Scientist: How does a nanobody grip helices where greasy side chains lie among glutamates, lysine and arginine? It has to cover the nonpolar surface without stranding the charges beside it. Our target is an LpdD-like chaperone-like domain-containing protein from Clostridia.

The target sequence is: METDNFWEIKKKLTFTEICVEVRRLGDDYHILVSGGECPHIGCTVLAIPRPSLDGSGKMSSTASVLNVTGHKDEEVCRYLAEKVSAGKKTTVVCTGGIHMDGITKEQIAEIVEAMRIIAGEIVDK

The starting nanobody is: DVQLVESGGGLVQPGGSLRLSCAASESISMFDPMAWYRQGPGEQRELVAVIRNPITTTYADSVKGRFTISRDNAKNMVYLLMSNLRPEDTAVYYCNRYDEGPWGQGTQVTVSS

Computed backbone of the complex, before any changes:
Amino acid sequence: METDNFWEIKKKLTFTEICVEVRRLGDDYHILVSGGECPHIGCTVLAIPRPSLDGSGKMSSTASVLNVTGHKDEEVCRYLAEKVSAGKKTTVVCTGGIHMDGITKEQIAEIVEAMRIIAGEIVDK
Amino acid sequence: DVQLVESGGGLVQPGGSLRLSCAASESISMFDPMAWYRQGPGEQRELVAVIRNPITTTYADSVKGRFTISRDNAKNMVYLLMSNLRPEDTAVYYCNRYDEGPWGQGTQVTVSS
Repeated sequence: METDNFWEIKKKLTFTEICVEVRRLGDDYHILVSGGECPHIGCTVLAIPRPSLDGSGKMSSTASVLNVTGHKDEEVCRYLAEKVSAGKKTTVVCTGGIHMDGITKEQIAEIVEAMRIIAGEIVDK
Repeated sequence: DVQLVESGGGLVQPGGSLRLSCAASESISMFDPMAWYRQGPGEQRELVAVIRNPITTTYADSVKGRFTISRDNAKNMVYLLMSNLRPEDTAVYYCNRYDEGPWGQGTQVTVSS
């Protein structure tokens, strides 16, 4: 983990650019996701780490979601908050979203793969 | 945690078809790759098929061209369509996230005359 309290990750897709801004608050993280034609705050997710219920000893997280707009924003914010919270074993808030009208299966696949990479970069840093 | 329950197995003749279903207790994230595994008698569990996103799937060589994995997130379902079944496809089939985790009971597929 870098000692910086703020950095960003950008991923260029065929139809948009995703920007994820990461800010540390002590051990905790605040993450802002933006992308699509009209960047906005569509969702806010709070994730708190917890041991997995499967008994494996792996970490998971419990999420609370406040939605402003569509379901795509929730899935993106929730994914980042949950993955980083579990991976870093700390409290994470993720806000923002990615909104695109008429998104195709191929575009969804690009978003999914980009978000997996971004989450891994945050967790591994 | 999401609970996953497999169904749709049964006895089928060689060359036949079955569709296995995997019901999730709640929404499956589009970010969670989903997979089917199988375990034959006295064998180790093996990966059969993975769906990583709406367009990307991968298959074990032994089932390529015969099996199709799919998912319907609106219904919280994952499917395995099995065609041209062979006796060596006889196994208990398990659905899970691509990570290894706790395994349920699975669904038995038996291919015999």

Colleague: Every structure and effect on binding here is computed rather than measured. Numbering runs sequentially along each chain, with no antibody scheme. In CDR1, the binder's M30 and F31 lie against the target around E75 and V112. In CDR2, R52 through I55 follow a helical stretch from the target's K105 to R116. Each trial is compared with the best design so far, the template.

Scientist: What happens in the first trial, with P33F/R52E/I55Y in the binder?

Colleague: The calculation strongly disfavors it. In the template, P33 rests against the target's R116, R52 forms a salt bridge with E113, and I55 lies across K105, E106 and A109. The variant has no reliable placement, so its contacts are unknown. Glutamate at 52 might be repelled by E113, but the added rings could also be responsible.

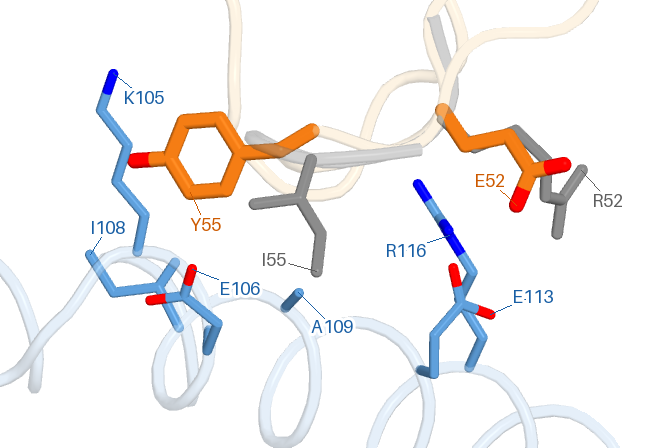
I55Y and R52E laid onto the earlier pose near K105, E113 and R116, with old side chains gray, new ones orange and target residues blue. These views use one predicted model apiece and draw its polar contacts as dashes; the discussion ignores those that don't recur across predictions.

Scientist: How does M30V/N53D/D99G fare?

Colleague: It outperforms the start in silico and becomes the template. V30 keeps methionine's backbone hydrogen bond to the target's E75 and its contact with V112, though it no longer nestles against E75. D53 stays against A109 and V112 but lacks asparagine's hydrogen bond to E113, and the R52 salt bridge goes too. Position 99, in CDR3, has no lasting contact either way. These losses don't explain the gain, and no single substitution can take the credit.

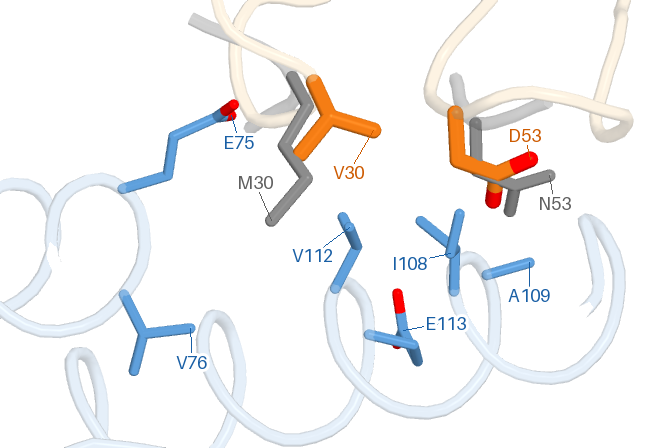
M30V and N53D with target residues including E75, A109, V112 and E113.

Scientist: Then what about P33R/R52L/I55T?

Colleague: That underperforms badly in silico, with no dependable docking. The template's P33 only grazes the target's R116, while R52 lies against it and makes a hydrogen bond involving the backbone. Arginine at 33 could bring unwelcome positive charge, and threonine offers K105, E106 and A109 less nonpolar surface than isoleucine. Those causes can't be separated from the loss of R52.

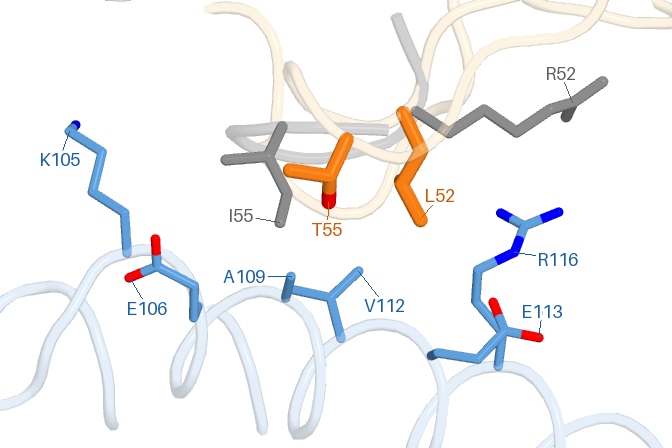
R52L and I55T near the target's K105, E106, A109, E113 and R116.

Scientist: Suppose the trial is F31Y/D53F.

Colleague: It is heavily disfavored by the calculation. The binder's F31 normally sits among the target's E75, V76, Y79, V112 and M115, with a backbone hydrogen bond to R116, and D53 lies against A109 and V112. Both side chains grow, and crowding is plausible, but the modelled complex is too uncertain to show it.

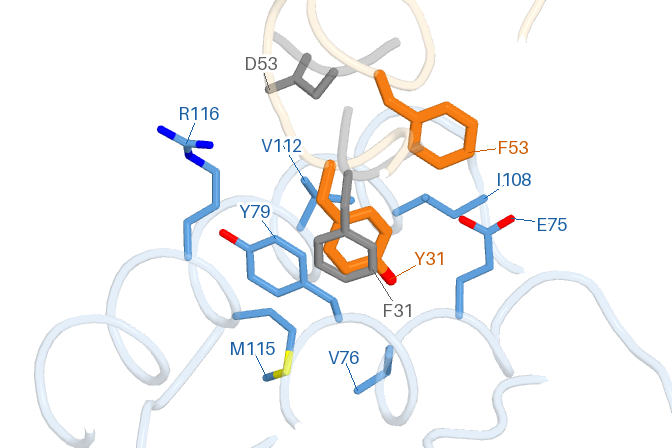
F31Y and D53F with target residues including V76, Y79, V112 and M115.

Scientist: And F31Y alone?

Colleague: It too falls far short of the template in silico, so this substitution is enough to unsettle the predicted complex. Tyrosine adds just a hydroxyl. I infer that the largely nonpolar patch around the target's V76, Y79, V112 and M115 lacks either room or a hydrogen-bonding partner for it.

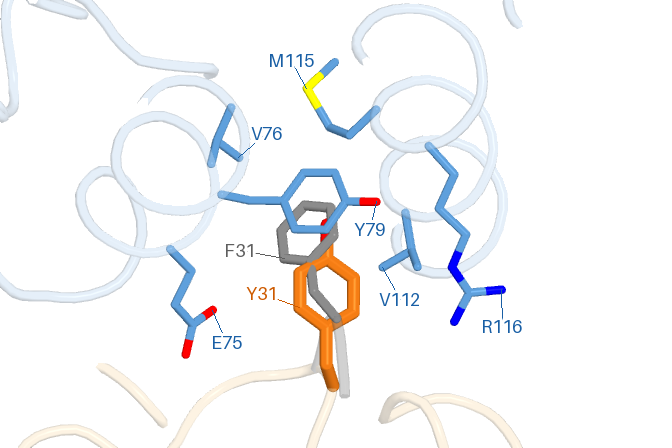
F31Y beside the target's E75, V76, Y79, V112, M115 and R116.

Scientist: What does F31L do?

Colleague: The calculation disfavors it by a wide margin, again finding no trustworthy arrangement. Leucine is nonpolar but smaller and branched, and may not span the surface covered by the flat ring. Together with tyrosine, it suggests that this patch selects for shape as well as greasiness.

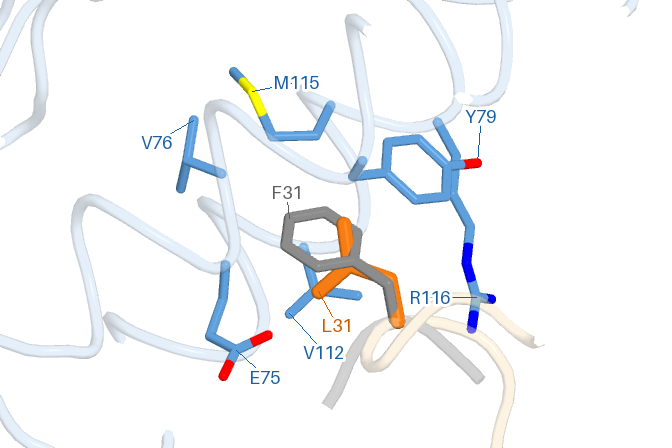
F31L near the target's V76, Y79, V112 and M115.

Scientist: Take F31Q/P33Y/R52S next.

Colleague: In silico it greatly underperforms, and its position on the target is unresolved. Glutamine puts a polar amide where the ring met nonpolar side chains, serine removes the long arginine that lay against the target's R116, and tyrosine adds bulk at 33. Any of these could contribute.

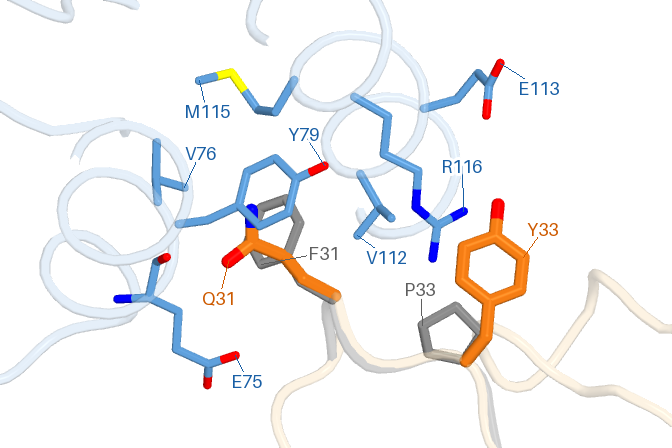
F31Q and P33Y laid onto the earlier pose near the target's Y79, V112, M115 and R116.

Scientist: Where does F31M/P33W land?

Colleague: Far below the template in the calculation, without a credible binding geometry. Flexible methionine may be a poor stand-in for a rigid ring against the target's V76 and Y79. Tryptophan is also much larger than the proline that skimmed R116, so the blame stays unassigned.

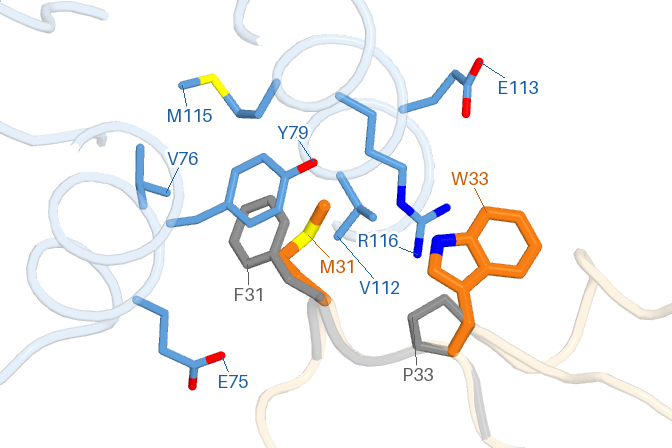
F31M and P33W laid onto the earlier pose near the target's V76, Y79, M115 and R116.

Scientist: How about V30I/P54Y?

Colleague: The calculation favors this pair, and both substitutions enter the template. I30 retains the backbone hydrogen bond to the target's E75 and the contact with V112. Y54 meets K105 and I108, as proline did, while D53 slips away from V112. Larger side chains may cover the same partners more fully, and an aromatic face suits the hydrocarbon stem of lysine. Which substitution matters more is unknown.

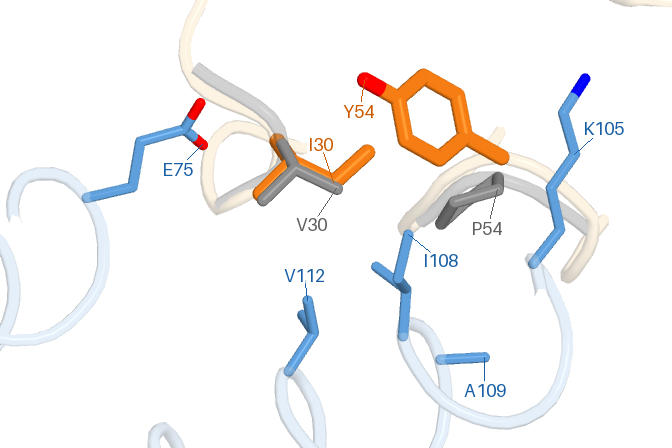
V30I and P54Y with the target's E75, K105, I108, A109 and V112.

Scientist: On that template, what comes of F31L/Y54I?

Colleague: It underperforms severely in silico and yields no settled complex. The binder gives up one ring in the patch around the target's Y79 and another against K105 and I108. F31L was already damaging alone, so this says little about isoleucine at 54.

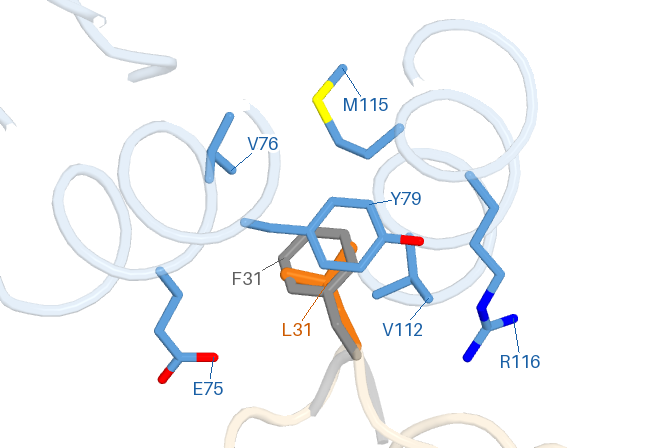
F31L with target residues including E75, Y79, V112 and M115.

Scientist: What is the result for D53S?

Colleague: Serine is sharply disfavored by the calculation, which can no longer place the binder reliably. The template's D53 touches only the target's A109, which hardly explains so large an effect. Aspartate might help shape the CDR2 loop, but that is conjecture.

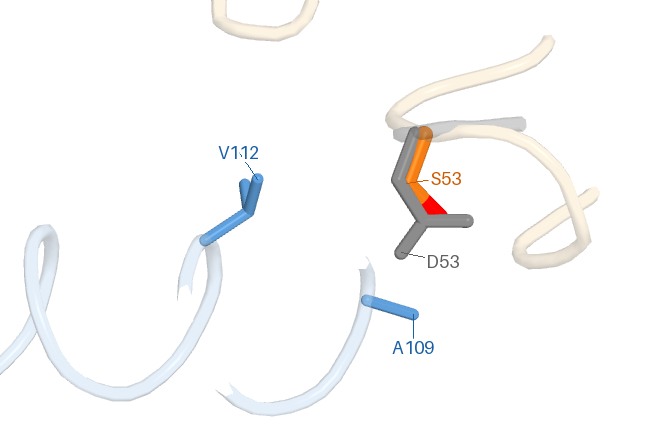
D53S beside the target's A109 and V112.

Scientist: And the combination F31L/R52P/D53V?

Colleague: It trails the template by a long way in silico, with no convincing fit. Besides including F31L, it replaces the aspartate next to the target's A109 and the arginine along R116. Proline also lacks a backbone NH and restricts the loop. These effects are entangled.

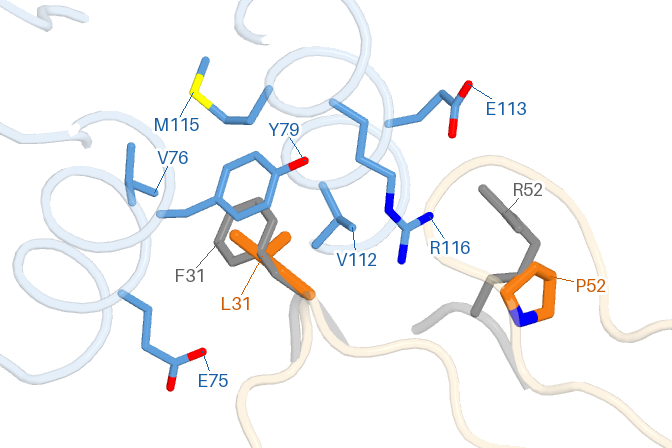
F31L and R52P laid onto the earlier pose near the target's Y79, V112, E113 and R116.

Scientist: What about P33V by itself?

Colleague: Valine outperforms proline in silico and is carried forward into the template. Both merely brush the target's R116, so the contacts don't account for the gain. Valine restores a backbone NH and removes proline's ring constraint while staying compact, which may suit the end of CDR1.

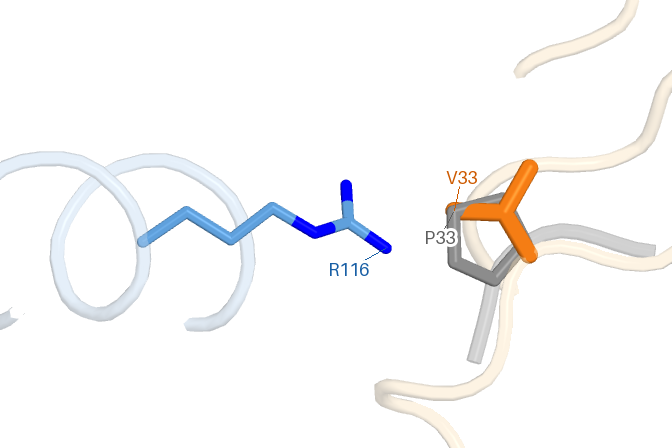
P33V next to the target's R116.

Scientist: How does I30L compare?

Colleague: It is disfavored by the calculation, plainly though not drastically. In this template I30 contacts just the target's V112. Leucine keeps that, reaches I108 and shows the backbone hydrogen bond to E75, so extra contacts need not mean better predicted binding. Branching close to the backbone, as in isoleucine and valine, might suit this loop better.

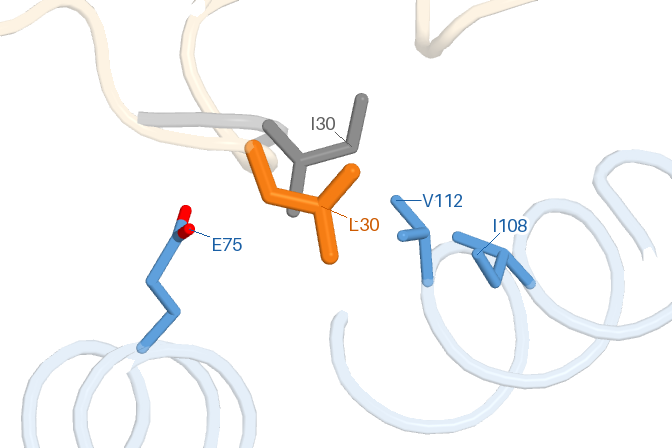
I30L with the target's E75, I108 and V112.

Scientist: What does I30E/V33Q give?

Colleague: A variant that underperforms by a large margin in silico. E30 leaves the target's V112 and lies against E75 and I108, while Q33 makes fuller contact with R116. The binder's S29 gains a hydrogen bond to E75, and I55 loses touch with K105. Trading a nonpolar contact for an acid beside another acid seems costly, although glutamine may share the blame.

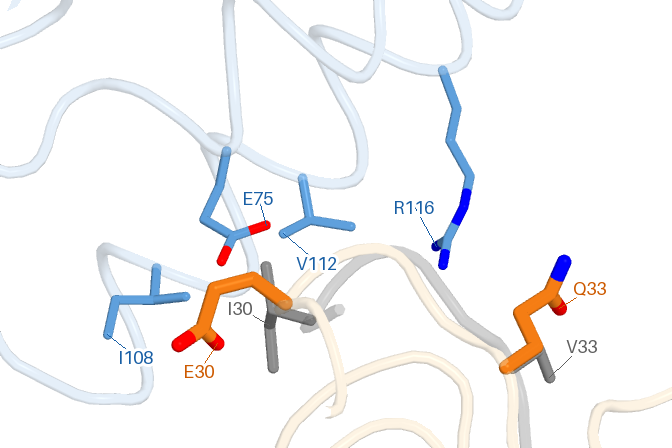
I30E and V33Q near the target's E75, I108, V112 and R116.

Scientist: And if the substitution is I55P?

Colleague: The calculation strongly disfavors it and leaves the docking uncertain. Isoleucine covers the target's A109 and lies along K105 and E106. Proline is shorter and constrains the backbone, so it could either uncover that surface or distort CDR2.

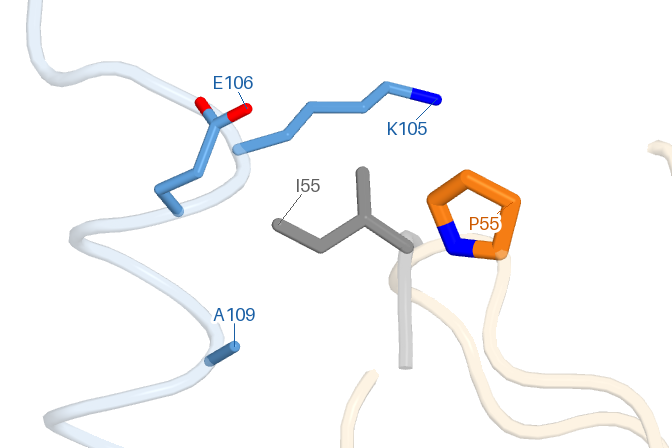
I55P beside the target's K105, E106 and A109.

Scientist: How does I30L/Y54N/I55L turn out?

Colleague: It heavily underperforms the template in silico. L30 touches the target's E75, with a backbone hydrogen bond, instead of V112. N54 keeps I108 and hydrogen-bonds to the backbone of K105, but L55 retains only E106. The binder's D53 regains V112, while F31 loses its backbone hydrogen bond to R116. The new polar contacts apparently fail to repay the lost packing. I30L was harmful alone, and the other two aren't isolated.

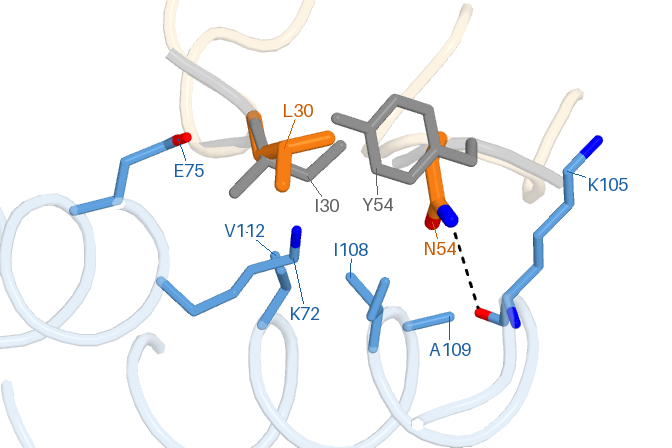
I30L and Y54N with target residues including E75, K105, I108 and V112.

Scientist: Which design is best overall?

Colleague: The one carrying M30I/P33V/N53D/P54Y/D99G. It far outperforms the start in silico, and its interface is predicted with confidence.

Its sequence is: DVQLVESGGGLVQPGGSLRLSCAASESISIFDVMAWYRQGPGEQRELVAVIRDYITTTYADSVKGRFTISRDNAKNMVYLLMSNLRPEDTAVYYCNRYGEGPWGQGTQVTVSS

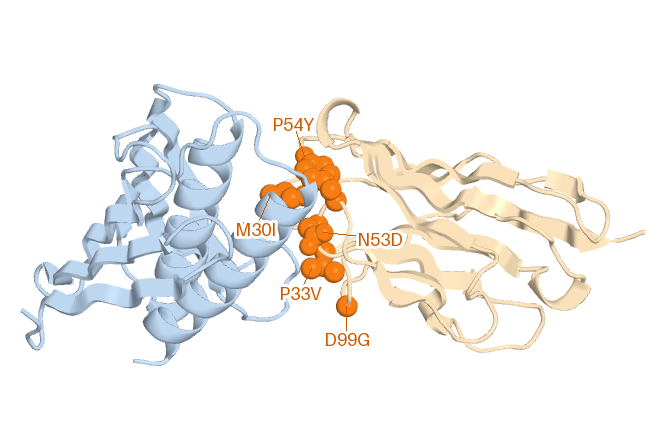
The whole final complex, with the target pale blue, the binder pale orange and side chains that differ from the start as orange spheres.

Scientist: So what does this target want from a binder?

Colleague: The predictions favor a closely fitted, largely nonpolar surface from CDR1 and CDR2. Phenylalanine at 31 sits among the target's E75, V76, Y79, V112 and M115. Isoleucine at 30 covers V112, tyrosine at 54 meets K105 and I108, and isoleucine at 55 spans K105, E106 and A109. Arginine at 52 lies along R116 despite their like charges and, in the final model, again forms a salt bridge with E113, though it was never changed alone. Aspartate is preferred to serine at 53, and valine to proline at 33, for reasons the contacts leave open.

The predictions argue against replacing F31, even with tyrosine or leucine, and against leucine at 30 or proline at 55. Less certainly, since the evidence comes from combinations, they discourage an acid at 30, bulky side chains at 33 and trading nonpolar coverage for hydrogen bonds.